The surface this antibody covers on ribosome hibernation promoting factor, from Alphaproteobacteria, runs across several strands, their neighbouring loops and part of a helix. It is rich in charged side chains, with a phenylalanine and a methionine among them.

Target sequence: MEVTMAFRVSGRNLEVGEAMQERITERVRGATTKYFDGGFSGHATIGKDGFGYLTECVVHLDSGVTLEAEGMSADAYDSADKAADNIEKRLRRYKRKRTDHRDGRDKRTVS

Starting antibody Fv: VH: QITLKESGPTLVKPTQTLTLTCTFSGFSLSTDFMSVSWIRQPPGKALEWLASINWDDIKHYNPSLKSRLTVTKDTSKNQVVLTMTNMDPVDTATYYCARFRRRRYDYWGQGTLVTVSS VL: DIQMTQSPSSLSTSVGDRVTITCRASQDVNLMLAWYQQKPGKAPKLLIYDATTLQSGVASRFSGSGSGTDFTFTISSLQPEDVATYFCQQYDDLPLTFGQGTKLEIK

Structure prediction before any mutation:
Amino acid sequence: MEVTMAFRVSGRNLEVGEAMQERITERVRGATTKYFDGGFSGHATIGKDGFGYLTECVVHLDSGVTLEAEGMSADAYDSADKAADNIEKRLRRYKRKRTDHRDGRDKRTVS
Amino acid sequence: QITLKESGPTLVKPTQTLTLTCTFSGFSLSTDFMSVSWIRQPPGKALEWLASINWDDIKHYNPSLKSRLTVTKDTSKNQVVLTMTNMDPVDTATYYCARFRRRRYDYWGQGTLVTVSS
Amino acid sequence: DIQMTQSPSSLSTSVGDRVTITCRASQDVNLMLAWYQQKPGKAPKLLIYDATTLQSGVASRFSGSGSGTDFTFTISSLQPEDVATYFCQQYDDLPLTFGQGTKLEIK
Repeated sequence: MEVTMAFRVSGRNLEVGEAMQERITERVRGATTKYFDGGFSGHATIGKDGFGYLTECVVHLDSGVTLEAEGMSADAYDSADKAADNIEKRLRRYKRKRTDHRDGRDKRTVS
Repeated sequence: QITLKESGPTLVKPTQTLTLTCTFSGFSLSTDFMSVSWIRQPPGKALEWLASINWDDIKHYNPSLKSRLTVTKDTSKNQVVLTMTNMDPVDTATYYCARFRRRRYDYWGQGTLVTVSS
Repeated sequence: DIQMTQSPSSLSTSVGDRVTITCRASQDVNLMLAWYQQKPGKAPKLLIYDATTLQSGVASRFSGSGSGTDFTFTISSLQPEDVATYFCQQYDDLPLTFGQGTKLEIK
């Protein structure tokens, strides 16, 4: 198992194989490096019940911001992909707030 | 504060259609990874799961009753509606709505007793 | 459908006693089992989920154990306010199913 910036993937009452761990980790890393110019840490947890699979994902950015998202599906890989997609949406919104904020418009907060 | 409350008729006649509404607050069924279920309990008997509807509008039904059940939601009103056709005296029960999140029913309504008789 | 069988159906003990209730699933449900308390005229209250995990705000005298098909619910020291019906529920597969309950009374 490759060590990746303290991002852990675990199962809740089930075993999670290396392929799934790598998939989630790479999806989150790809999304984070696309929208954030710093390090991150976090974890993902995959569980199954009668309604299907739920993947819960938590990302801690070096900025001090924490992003959380979930994905649910009858298929484990799809639930993980949905969770990663939702993390990416949160990262995109985070970047938009920092770049679209017109920080130059409000010079009083430049310190 | 999370609450759920069932509303609808308390007395129906055999063969009539029952419509129950679950009105909830403190959460939204447009938020990922939760569902609202209808669960009934005949007097002195075990709870029976009837139907569930997810935030993404996926529905699940108890196969033994599937032909009689329809569940829908109106996320703008925070409501889930159960319709059960062809009611019979054996369907007399307290009907609950409950929230399923993170593998458990963490919040339940108070329940409404529905009596089916002539 | 997964059948949930509880034992005993009723139980009468004294305050301070240890209470044990069992639940058996007709097929393997892994750890996908919850325990609920229901007082007369009230909605069920979640006590334990994932077989052993105590729900937030629930007294530590309640506990659960087991996996697969055989599960145990324990009250370590019965209190007067614990008079209720207790039941298990599996959520491993649809339809979700519940035990018939164990009615707990105080002598």

Binder residues are marked HC (heavy chain) or LC (light chain) and numbered sequentially along each chain. All structures and binding changes here are computed, and none is confirmed by measurement. Each design is compared with the best so far, called the working design.

Problem: Does HC His60Gln + HC Arg103Lys strengthen the binder's hold on the target?

Solution: No, predicted binding gets weaker. In the starting design, HC His60 rests against target Phe51, and HC Arg103 lies against target Arg12 despite their like charges. The variant cannot be placed reliably, so its contacts offer no explanation.

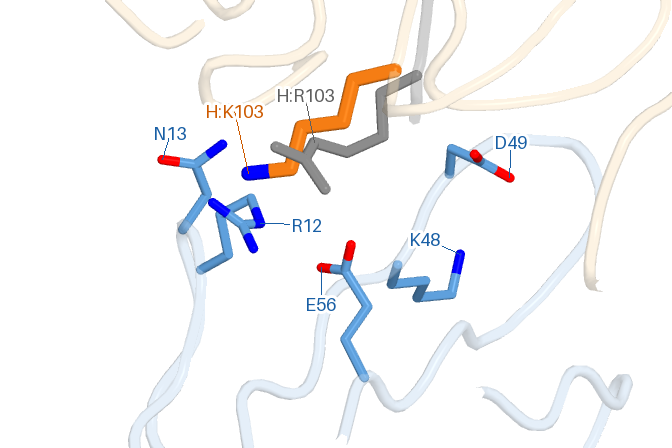
HC Arg103Lys is overlaid on the earlier pose, with the old side chain gray, the new one orange, and target residues including Arg12, Asp49 and Glu56 blue. Throughout, dashed lines are the polar contacts of just the one model drawn; the discussion ignores those that don't recur across predictions.

Problem: Is binding preserved in the HC Phe33Ala variant?

Solution: Preserved and improved, by prediction, so this becomes the working design. In CDR-H1, the phenylalanine contacts target Glu70, while alanine also meets target Gly71 and Met72. HC Asp32 gains a salt bridge to target Arg90. Removing the ring probably lets the loop settle closer.

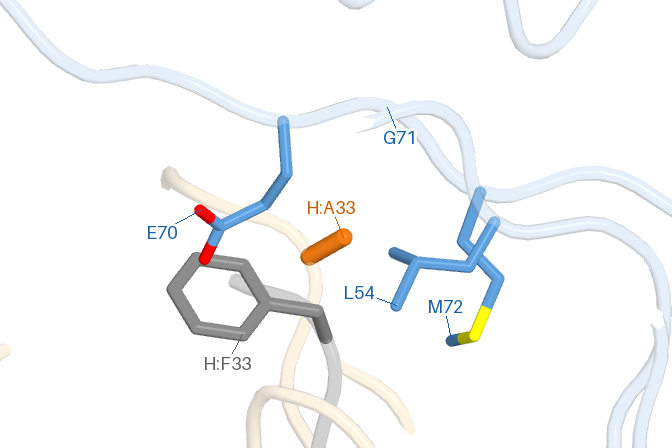
HC Phe33Ala is shown with target Leu54, Glu70, Gly71 and Met72.

Problem: What is the verdict on HC Ser52Tyr + LC Met32Leu: tighter, looser or the same?

Solution: Tighter, as modelled, and both substitutions carry forward. HC Tyr52 keeps the serine's contact with target Phe51 and offers it an aromatic face. LC Met32 only grazes target Lys48 and Asp49, whereas leucine sits against that aspartate. HC Trp49 also reaches target Phe51 and HC Asp32 hydrogen-bonds to target Asn86, though HC Ala33 loses target Gly71. Either substitution could supply the gain.

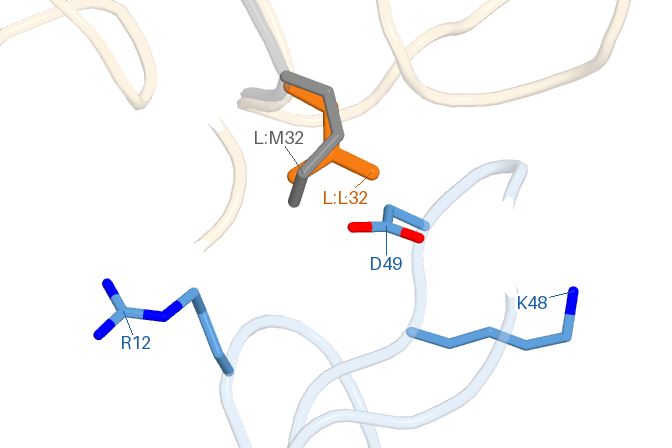
LC Met32Leu is shown with target Arg12, Lys48 and Asp49.

Problem: True or false: HC Tyr105Val would outperform the working design?

Solution: False, it is predicted to bind far worse. This CDR-H3 tyrosine only brushes target Phe51, and the variant has no dependable placement. So light a contact hardly explains the loss, although the ring may support the loop's shape.

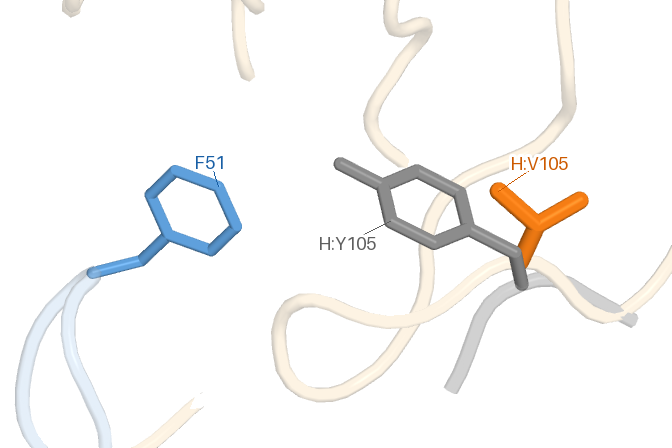
HC Tyr105Val is overlaid on the earlier pose beside target Phe51.

Problem: Suppose you are considering ordering HC Ser35Ile. Does it bind better or worse than the working design?

Solution: Much worse, according to the prediction. HC Ser35 has no consistent target contact, and the variant's binding position is uncertain. A branched side chain may crowd this part of CDR-H1.

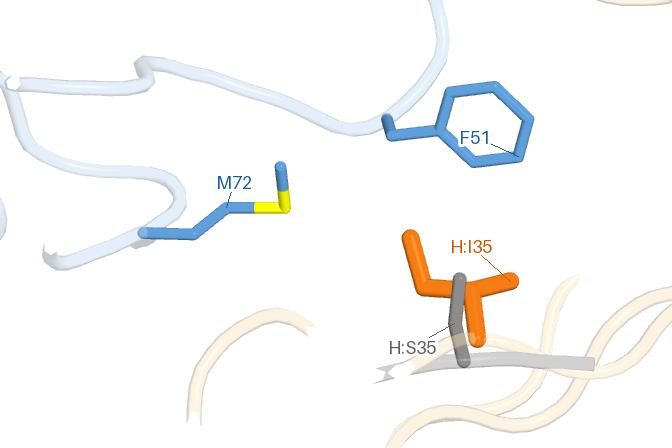
HC Ser35Ile is shown with target Phe51 and Met72.

Problem: Does HC Asn54Leu + LC Leu31Asp strengthen the binder's grip?

Solution: No, computed binding is far weaker. HC Asn54, in CDR-H2, makes no lasting target contact, while LC Leu31 leans on target Asn13. One site loses polarity and the other gains a charge, but without a trustworthy complex neither can be singled out.

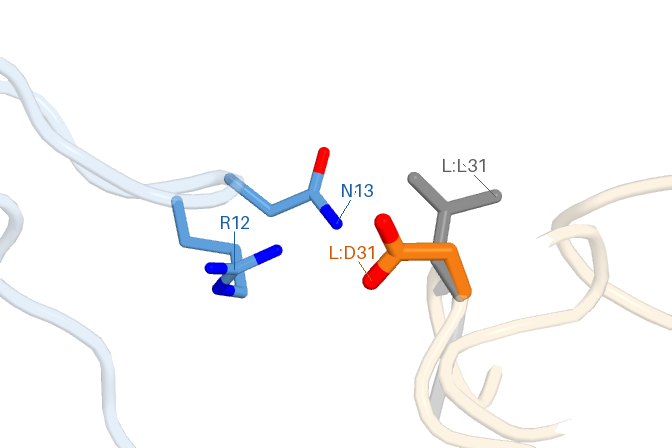
LC Leu31Asp is overlaid on the earlier pose beside target Arg12 and Asn13.

Problem: Is binding preserved with HC Arg101Val + HC Arg102Asn?

Solution: No, it is predicted to fall sharply. Both CDR-H3 arginines form salt bridges with target Glu70, and HC Arg102 also pairs with target Glu68. The variant's contacts are unresolved, but removing positive charge opposite this acidic patch is a likely cause.

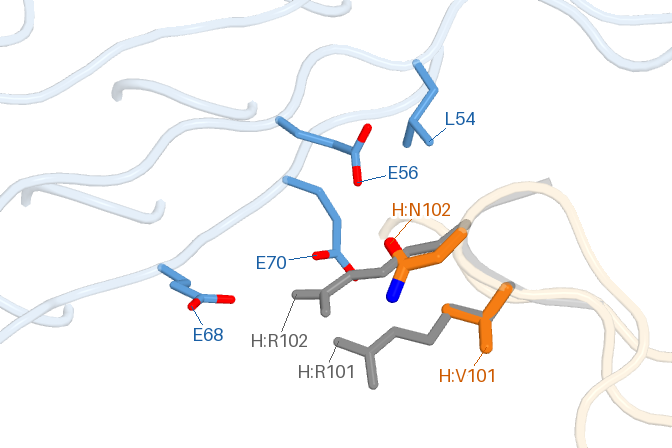
HC Arg101Val + HC Arg102Asn is overlaid on the earlier pose near target Glu56, Glu68 and Glu70.

Problem: Tighter, looser or the same with HC Tyr52Val + HC Tyr105Trp?

Solution: Far looser, by prediction. HC Tyr52 presses against target Phe51, which HC Tyr105 only skims. Shrinking one and enlarging the other may distort the pocket around that ring, though no reliable arrangement emerges to show it.

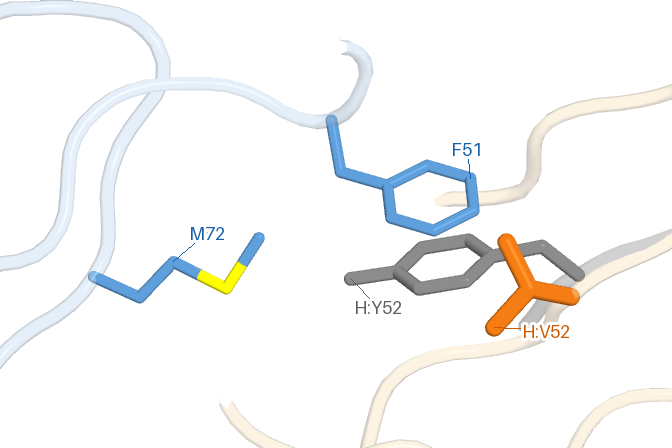
HC Tyr52Val is overlaid on the earlier pose beside target Phe51 and Met72.

Problem: True or false: HC His60Gln + HC Arg103Lys would improve the current working design?

Solution: False, and this time the predicted loss is large. HC His60 still contacts target Phe51, and HC Arg103 now lies against target Arg12, Asp49 and Leu54. Glutamine and lysine may not replace their broad, flat surfaces, but the variant again cannot be positioned with confidence.

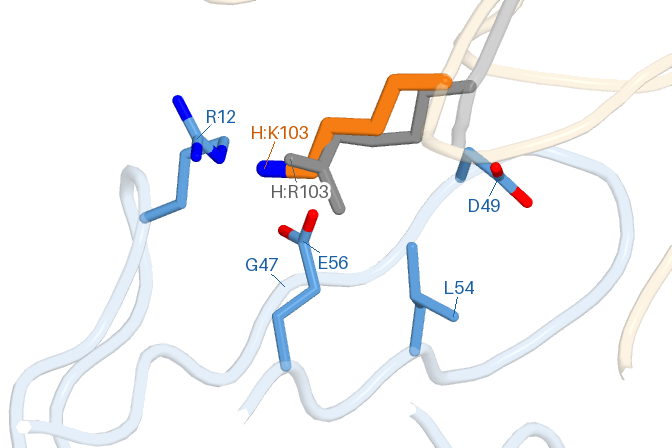
HC Arg103Lys is overlaid on the earlier pose near target Arg12, Asp49, Leu54 and Glu56.

Problem: If you ordered HC Ala33Ile + LC Leu96Phe, should you expect better or worse binding?

Solution: Worse, with a steep predicted drop. HC Ala33 sits against target Glu70, and LC Leu96, in CDR-L3, against target Phe51. Both substitutions add bulk where the proteins already meet, so crowding is plausible, although the new geometry is uncertain.

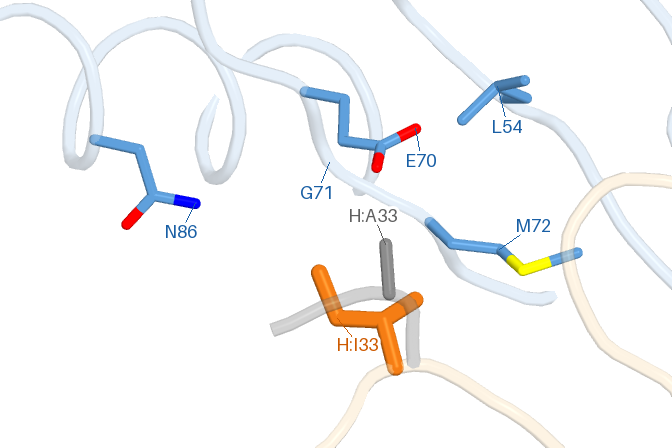
HC Ala33Ile is shown with target Leu54, Glu70, Gly71, Met72 and Asn86.

Problem: Does HC Arg103Lys + LC Tyr91Asn strengthen the hold on the target?

Solution: No, modelled binding gets much weaker. HC Lys103 gains a salt bridge to target Glu56 but gives up the arginine's packing, and remains near positively charged target Arg12. LC Asn91 keeps the backbone hydrogen bond to target Gly50. LC Asn30 gains a hydrogen bond to target Asn13 as LC Leu31 loses touch with it. The new polar contacts apparently cannot make up for losing the arginine, the tyrosine ring or both.

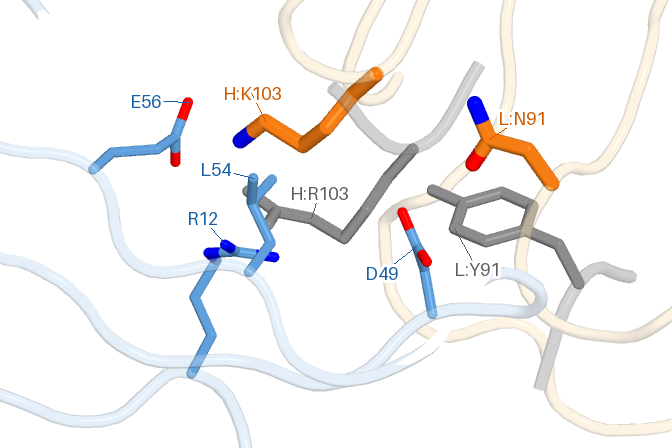
HC Arg103Lys + LC Tyr91Asn is shown with target Arg12, Asp49, Leu54 and Glu56.

Problem: Is binding preserved in the HC Asp32Tyr + LC Asp93Tyr variant?

Solution: No, it is greatly reduced in the prediction. HC Asp32 hydrogen-bonds to and rests against target Asn86, while LC Asp93 scarcely reaches target Gly50. Large rings may fit poorly where small acids sit, but there is no credible complex to check.

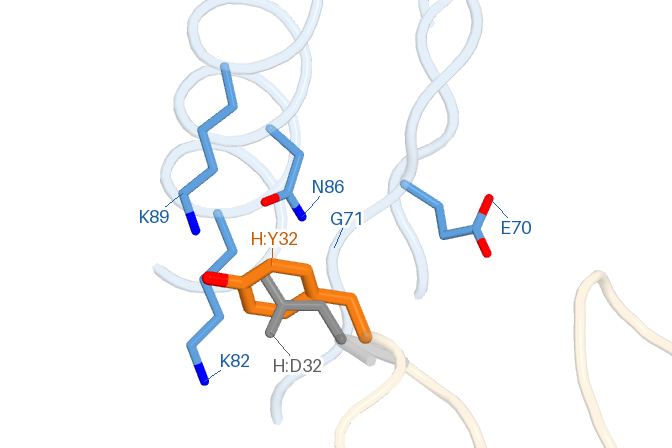
HC Asp32Tyr is overlaid on the earlier pose near target Lys82, Asn86 and Lys89.

Problem: What is the verdict on HC His60Phe + LC Asn30Leu: tighter, looser or the same?

Solution: Looser, as computed. HC Phe60 keeps the contact with target Phe51 and, along with HC Tyr52, reaches target Met72. LC position 30 only grazes target Asn13 either way. However, HC Asp32 lets go of target Asn86, and HC Arg101 loses its salt bridge to target Glu70. These polar losses may outweigh the added hydrophobic contact.

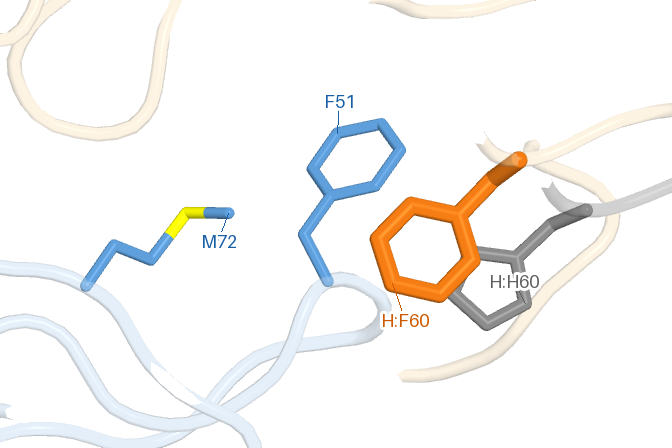
HC His60Phe is shown with target Phe51 and Met72.

Problem: True or false: HC Phe100Tyr + LC Leu31Asp would outperform the working design?

Solution: True, it is predicted to bind better and becomes the working design. HC Tyr100 keeps a ring against target Phe51 and adds packing and a hydrogen bond with target Asp49. LC Asp31 swaps the leucine's packing against target Asn13 for a hydrogen bond and forms a salt bridge with target Arg12, which LC Asp50 now also touches. Neither substitution is tested alone, but the result suggests that HC Asn54Leu was the liability in the earlier pairing with LC Leu31Asp.

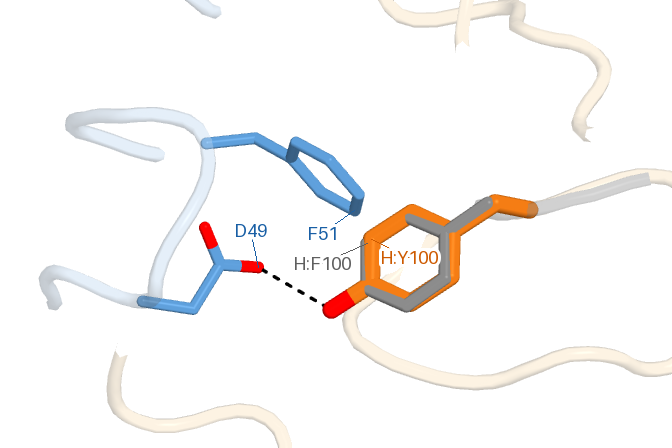
HC Phe100Tyr is shown with target Asp49 and Phe51.

Problem: Would HC Ser35Ile, ordered on this new background, bind better or worse?

Solution: Worse, as predicted binding drops. Unlike serine, isoleucine reaches target Phe51 and Met72. Yet HC Trp49 and HC His60 lose contact with target Phe51, and HC Asp56 loses its salt bridge to target Lys82. The larger residue seems to gain its contacts by displacing others.

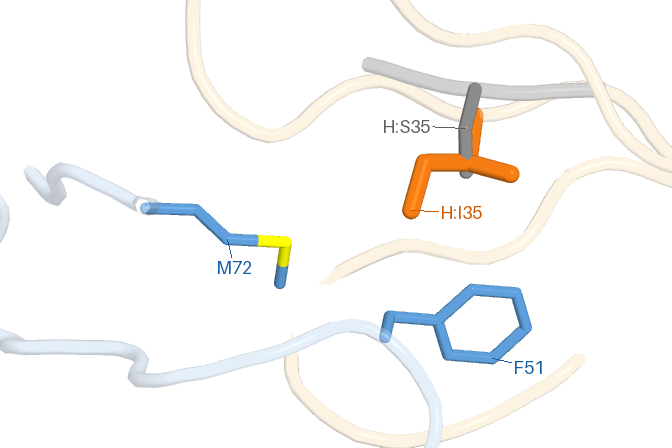
HC Ser35Ile is shown beside target Phe51 and Met72.

The best design overall carries HC Phe33Ala + HC Ser52Tyr + HC Phe100Tyr + LC Leu31Asp + LC Met32Leu. It is predicted to bind far better than the start, with moderate confidence in the modelled interface.

Final sequence: VH: QITLKESGPTLVKPTQTLTLTCTFSGFSLSTDAMSVSWIRQPPGKALEWLAYINWDDIKHYNPSLKSRLTVTKDTSKNQVVLTMTNMDPVDTATYYCARYRRRRYDYWGQGTLVTVSS VL: DIQMTQSPSSLSTSVGDRVTITCRASQDVNDLLAWYQQKPGKAPKLLIYDATTLQSGVASRFSGSGSGTDFTFTISSLQPEDVATYFCQQYDDLPLTFGQGTKLEIK

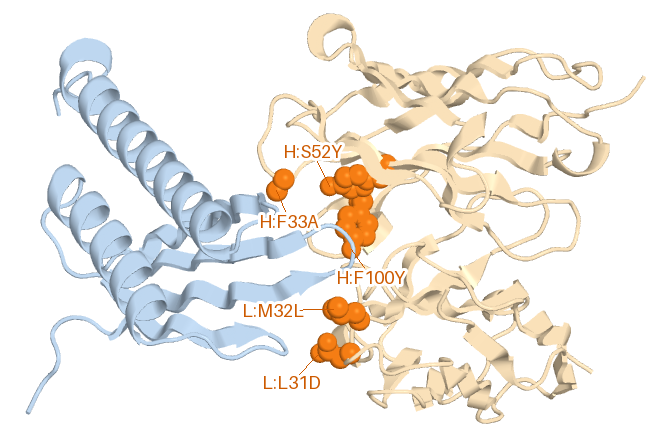
The whole final complex shows the target in pale blue and the binder in pale orange, with side chains that differ from the start as orange spheres.

So what does this target want? The predictions favor an aromatic and hydrophobic pocket around target Phe51, built from HC Trp49, Tyr52, His60 and Tyr100 with LC Leu94 and Leu96. Beside it, HC Trp55 covers target Met72, LC Leu32 meets target Asp49, and the backbones of LC Tyr91 and Asp92 hydrogen-bond to target Gly50.

Around that core, they favor complementary charges: HC Arg101 and Arg102 opposite target Glu70, HC Arg103 opposite target Glu56, LC Asp31 and Asp50 opposite target Arg12, and HC Asp56 opposite target Lys82. Hydrogen bonds link HC Asp32 to target Asn86 and HC Tyr100 to target Asp49.

They disfavor bulk at HC positions 33 and 35, and valine in place of HC Tyr105. Every design that replaces one of HC Arg101, Arg102 or Arg103 also fares worse, though each carries another substitution. Extra hydrophobic contact looks like a poor trade when it costs the surrounding salt bridges and hydrogen bonds.